User: A tryptophan sits on a strand in this site on Cupin, from Mycobacteriaceae. What does a 64-residue minibinder need in order to fit against it and the nearby loops?

Target: MSVSAFDARRTGVRRPLLAHAPAEPFGPARIAHWSSAANLDLLGTYLMVFDSTGVSDPWTLAYEESLYVISGEAWIVELAGEDECTSTASVGDLLVITRGATVRYGGMEGTQLLLSIAPVNWDTEGA

Starting binder: QSAFEQFRERYEAAKTPEEQQAAIQAFNDYLRRNPSAIGKFSDDEWKYLEEAQKYVKEQLRLQQ

Co-folded model of the target and the binder:
């Protein structure tokens, strides 16, 4: 019974290349869909790069997200009814955002964030 | 007068892309020093800053 060896076997280890990742604008930033070619069932990972200093429009998460600051300064503005709360993060920090939260993504120009979400099929999950 | 209005006045008075960039940089430095101000600017103000930055980067690139 080599269950652990089975896991290693198919080796779900994949190396999606950032240079081939489809990317789209998102306010002052771009989001590259880094893990899309890996065809994961649950996890999605993205590189968010701030081409400009700024803050995005509000976005409501239909998923859970971790946000790790690779470089620069990030600002997450949470909107809770009429209240706003800004969480700041710098290199090496981790922020996590709960499913259902409404936030604006912000940062200084040049900031790079590693985003991981679950579930990756949030936009087609169920009906 | 808010920090955004000071930025906007300086930016709109600028006569070169380099002067426009200086106005942008001064406002970015203000944001770096004052993270509590991030939530105080309107969507329109953030969009103005975003568009100003994109415009100036393109102008400076075309000069190279």
């Amino acid at each position: 019974m080599s269950v652990s060896a089975f896991d290693a076997r198919r080796t779900g280890v994949r190396r999606p290349l950032l240079a081939h990742a489809p990317a789209e604008p998102f306010g002052p930033a771009r989001i590259a869909h880094w893990s899309s070619a890996a065809n994961l069932d649950l996890l999605g990972t993205y590189l968010m790069v701030f081409d400009s200093t700024g803050v995005s429009d509000p976005w409501t998460l239909a998923y859970e997200e971790s946000l790790y600051v690779i470089s620069g300064e990030a600002w997450i503005v949470e909107l809770a009814g009429e209240d706003e709360c800004t969480s700041t993060a710098s290199v090496g920090d981790l922020l996590v955002i709960t499913r259902g939260a409404t936030v604006r993504y912000g940062g200084m120009e040049g900031t790079q964030l590693l985003l991981s979400i679950a579930p990756v099929n949030w936009d087609t999950e169920g009906a | 007068q808010s920090a955004f209005e000071q930025f906007r006045e300086r930016y709109e008075a600028a006569k070169t892309p380099e002067e426009q960039q200086a106005a942008i940089q001064a406002f970015n430095d203000y944001l770096r020093r004052n993270p509590s101000a991030i939530g105080k600017f309107s969507d329109d103000e953030w969009k103005y800053l975003e568009e100003a930055q994109k415009y100036v980067k393109e102008q400076l690139r075309l000069q190279q």

Expert: In the model, binder L31, I38 and W46 gather around that tryptophan, target W75, while the binder's fourth helix runs along the target loop from D51 to D57. All structures and effects here are computed predictions, and none is confirmed by experiment.

User: Binder I38, in the third helix, rests against target W75 and T86. What does I38E do?

Expert: The mutant is a much poorer predicted binder, with no reliable placement on the target. A charged group probably sits badly against the tryptophan ring.

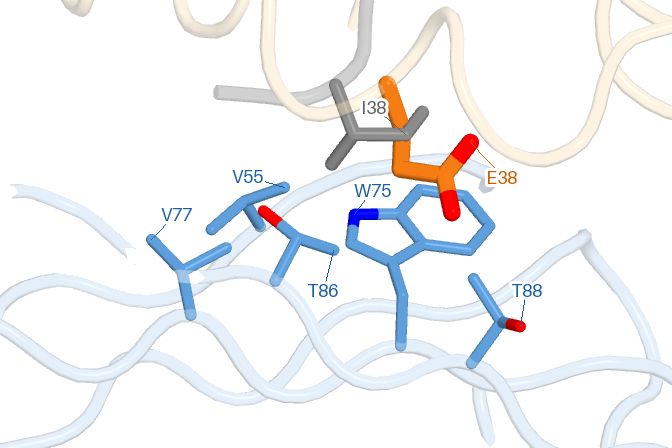
I38E near target W75 and T86, with the old side chain gray, the new one orange and target residues blue. Here and below, any dashes link polar atoms that lie close in one sampled model; some don't hold up in repeat predictions, and the text doesn't count them.

User: And N28S/Q53T? Binder N28, in the second helix, hydrogen-bonds to target T53 and touches M108. Binder Q53, in the fourth, lies against target S52 and T53, bonding to the latter's backbone.

Expert: The pair is predicted to be very damaging. Serine only grazes the target, and threonine keeps just target S52. Both may be too short, though their effects cannot be separated.

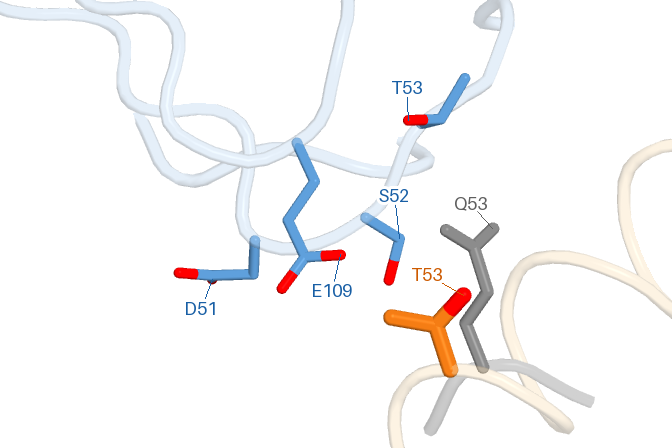
Q53T beside target S52 and T53.

User: What about N28P alone, at that contact with target T53 and M108?

Expert: It is expected to be a weaker binder. Proline keeps M108 but loses T53, while binder R32 gains a salt bridge to target E73. Proline may also strain the helix.

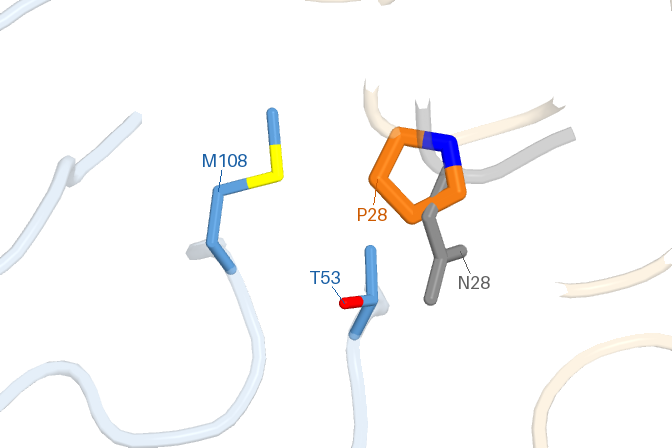
N28P beside target T53 and M108.

User: Binder W46, in the fourth helix, covers target G54, V55 and W75. How does W46Y fare?

Expert: It is a poorer predicted binder. Tyrosine meets target V55 and R104 but leaves G54 and W75, suggesting that the larger ring better spans loop and strand.

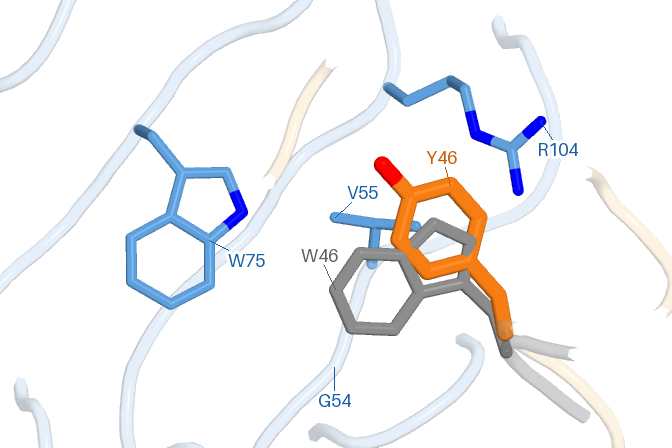
W46Y among target G54, V55, W75 and R104.

User: Further along, binder K57 hydrogen-bonds to target S52 and the D51 backbone, and forms a salt bridge with E109. What of K57R?

Expert: It is predicted to be helpful, and this mutant becomes the best design so far. Arginine keeps both hydrogen bonds and leans on target D51, which may outweigh the lost salt bridge.

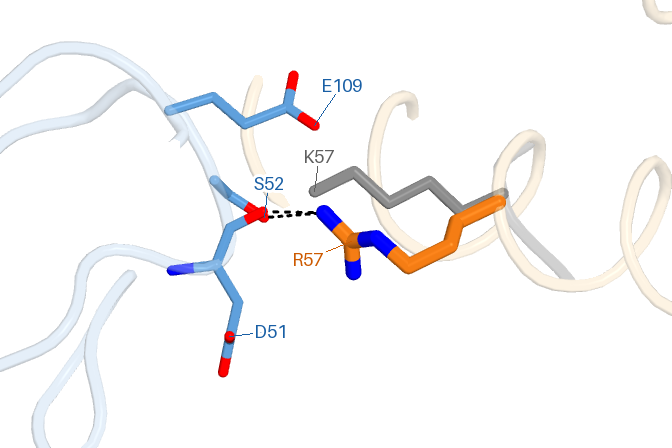
K57R with target D51, S52 and E109.

User: In that design, binder E50, also in the fourth helix, lies against target loop residues G27 and P28. What happens with E50S?

Expert: A much weaker binder is expected. Serine merely brushes target S52 and seems too small to reach the proline.

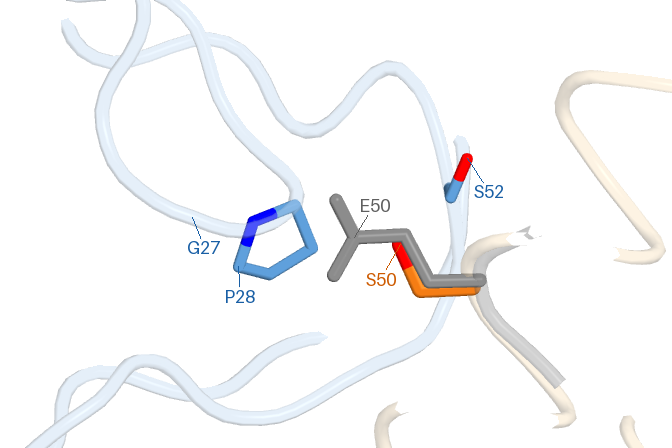
E50S near target G27, P28 and S52.

User: One helical turn away, binder K54 hardly reaches target G27 and S52. And K54R?

Expert: It is predicted to be harmless but brings no gain, so lysine stays. Arginine adds a hydrogen bond to the target's G27 backbone, perhaps too exposed to water to matter.

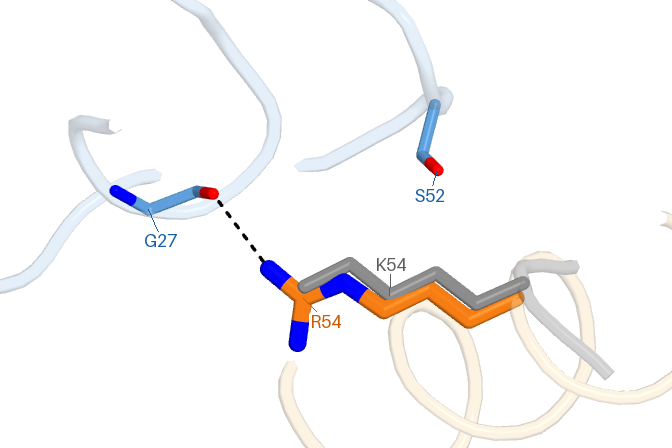
K54R near target G27 and S52.

User: What about R32N/Q53Y? Binder R32, in the second helix, skims target M108, and binder Q53 holds target S52 and T53.

Expert: Together they are predicted to be very harmful. No dependable complex emerges. Tyrosine might crowd the loop, but either mutation could be responsible.

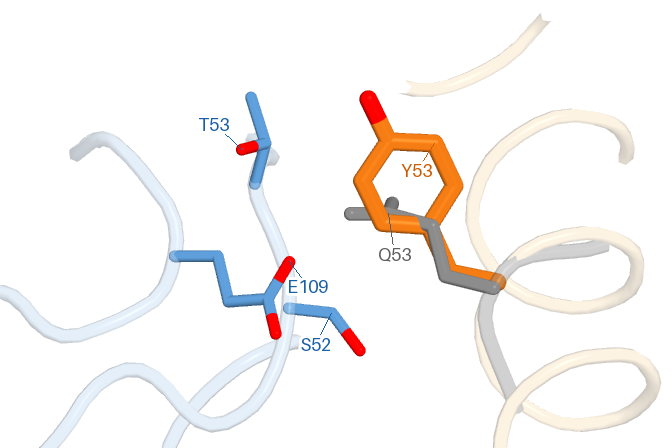
Q53Y laid onto the earlier design's pose, near target S52 and T53.

User: How does E50Q do, removing the charge next to target G27 and P28?

Expert: This mutant is a poorer predicted binder. Glutamine hydrogen-bonds to the G27 backbone but no longer rests on P28, apparently an unfavorable trade.

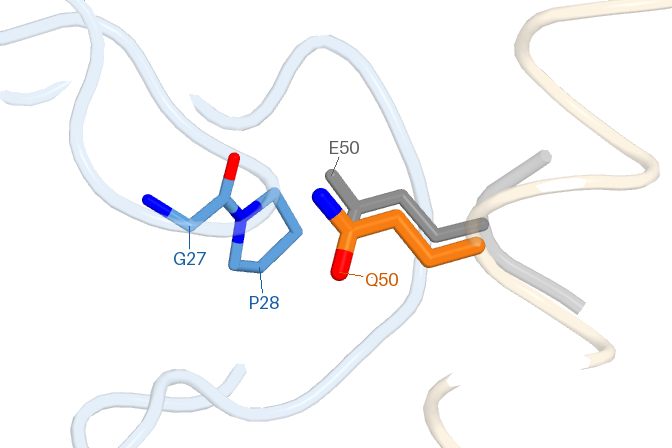
E50Q beside target G27 and P28.

User: Q53N shortens the side chain that bonds to the target's T53 backbone. What follows?

Expert: It is expected to be a much weaker binder. Asparagine touches target S52 but loses T53, and binder R57 loses its bond to S52. New bonds from binder Q25 and N28 to target E109 do not compensate, so glutamine's reach probably matters.

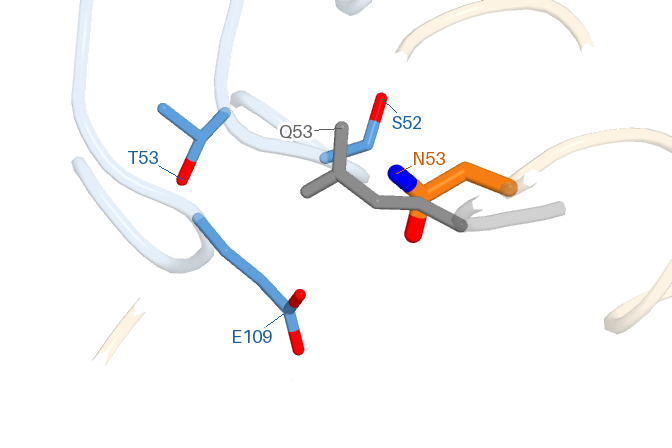
Q53N with target S52, T53 and E109.

User: And I38L/D43A? Binder I38 contacts target W75 and T86, while binder D43, in the fourth helix, forms a salt bridge with target R104.

Expert: The combination is predicted to be highly damaging. Leucine retains W75 without T86, and alanine scarcely meets R104. Either loss could account for it.

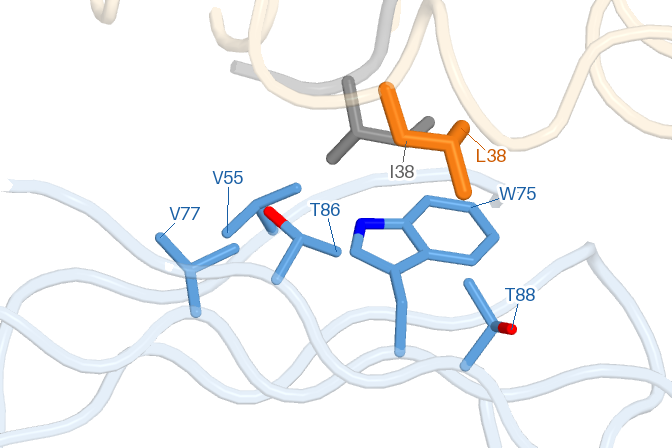
I38L near target W75 and T86.

User: What if E50K reverses the charge beside target G27 and P28?

Expert: The result is a far poorer predicted binder. Lysine only grazes G27, and binder R57 stops leaning on target D51. Losing contact with P28 is again a plausible cause.

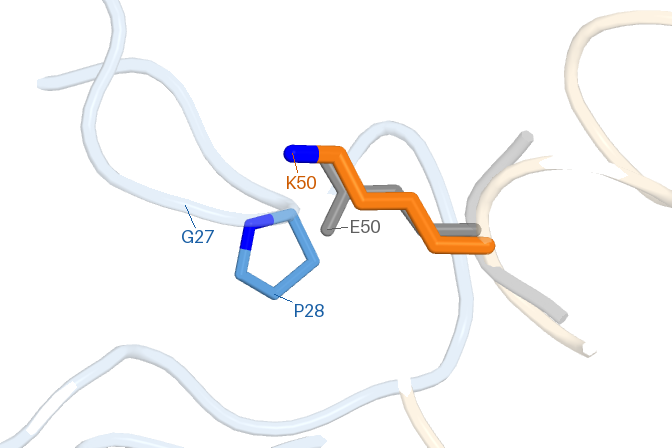
E50K beside target G27 and P28.

User: Q53E/R57P changes the binder residues that hold target D51, S52 and T53. How does it fare?

Expert: It is predicted to be very harmful, and the binder's position becomes uncertain. Glutamate cannot donate a hydrogen bond as glutamine does, and proline may distort the helix, but neither effect is isolated.

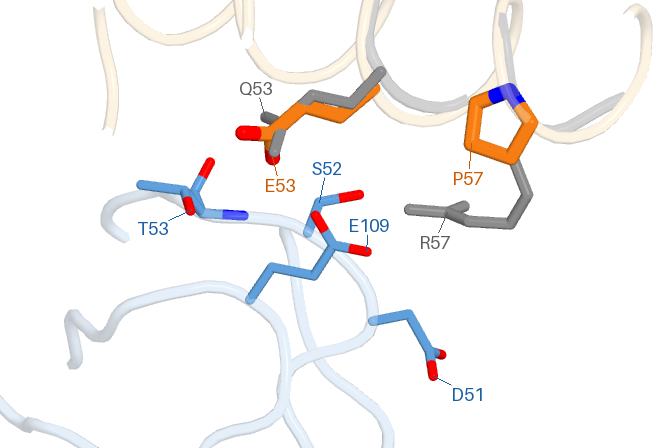
Q53E/R57P laid onto the earlier design's pose, near target D51, S52 and T53.

User: What of P35G/Q53R? Binder P35, in the third helix, lightly touches target T88, and binder Q53 sits on target S52 and T53.

Expert: This is expected to be a far weaker binder. Without a trustworthy arrangement, contacts cannot explain why. Glycine might loosen the helix, or arginine might not fit.

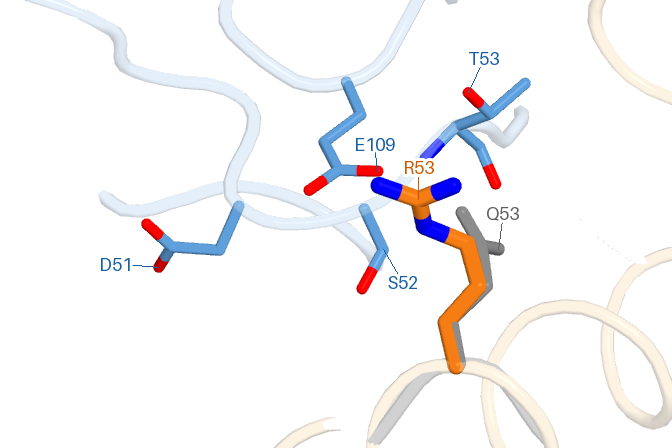
Q53R laid onto the earlier design's pose, near target S52 and T53.

User: E50I puts a branched hydrocarbon where glutamate meets target G27 and P28. What does that do?

Expert: It gives a better predicted binder and joins K57R in the best design so far. Isoleucine nestles against target P28 and G54, probably supplying the nonpolar surface that suits a proline ring.

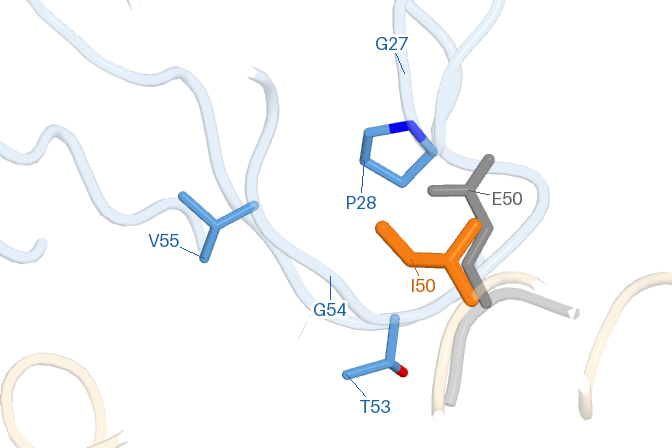
E50I among target G27, P28 and G54.

User: From there, what about I50Y/R57K? Binder I50 touches target P28 and G54, and binder R57 bonds to target D51 and S52.

Expert: The pair is predicted to be harmful. Tyrosine trades target G54 for S52, lysine regains target E109, and binder K47 loses its salt bridge to target D57. Undoing K57R may explain the decline, so tyrosine's own effect is unclear.

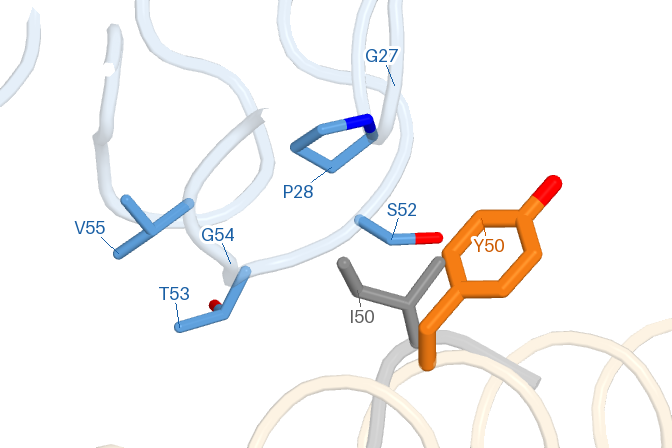
I50Y among target P28, S52 and G54.

User: And N28A/D43S? Binder N28 contacts target T53 and M108, and binder D43 pairs with target R104.

Expert: This is predicted to be advantageous, and both mutations are kept. Alanine makes little contact, serine hydrogen-bonds to target D57 and R104, and binder L31 returns to target W75. Removing a negative charge near D57 may help, as may alanine's preference for helices, but neither earns the credit alone.

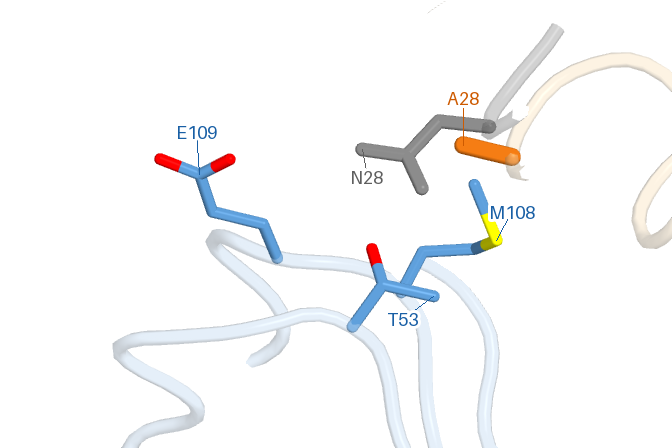
N28A near target T53, M108 and E109.

User: Which design is best overall?

Expert: The one carrying N28A/D43S/E50I/K57R, a far better predicted binder than the start, with a confidently modelled interface.

Final binder: QSAFEQFRERYEAAKTPEEQQAAIQAFADYLRRNPSAIGKFSSDEWKYLIEAQKYVREQLRLQQ

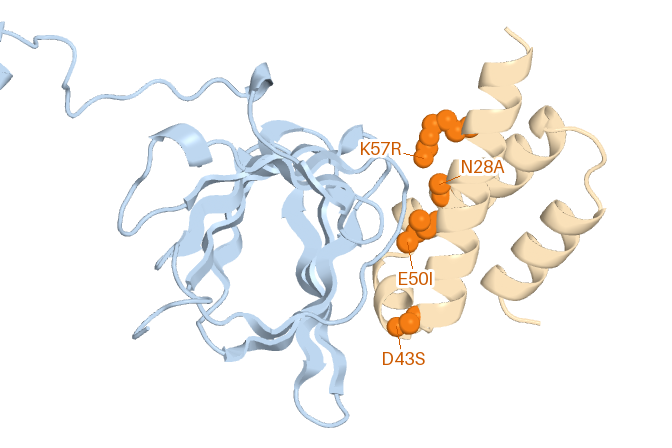
The final complex, with the target pale blue, the binder pale orange and side chains that differ from the start as orange spheres.

User: So what does this target want from a binder?

Expert: The predictions favor nonpolar cover for target W75 from binder L31, I38 and W46, plus isoleucine at binder position 50 against target P28 and G54. Along the target's D51 to T53 stretch, they favor long hydrogen-bonding side chains: glutamine at binder position 53 and arginine at 57. Around these, binder S43 bonds to target D57 and R104, and binder R32 and K47 pair with target E73 and D57, respectively. Alanine suffices at binder position 28, at least alongside S43.

In the binder, the predictions argue against glutamate at 38, tyrosine at 46, proline at 28, and serine, glutamine or lysine at 50. They also favor leaving Q53 alone, since every mutant replacing it, even with the closely related asparagine, is a much poorer predicted binder.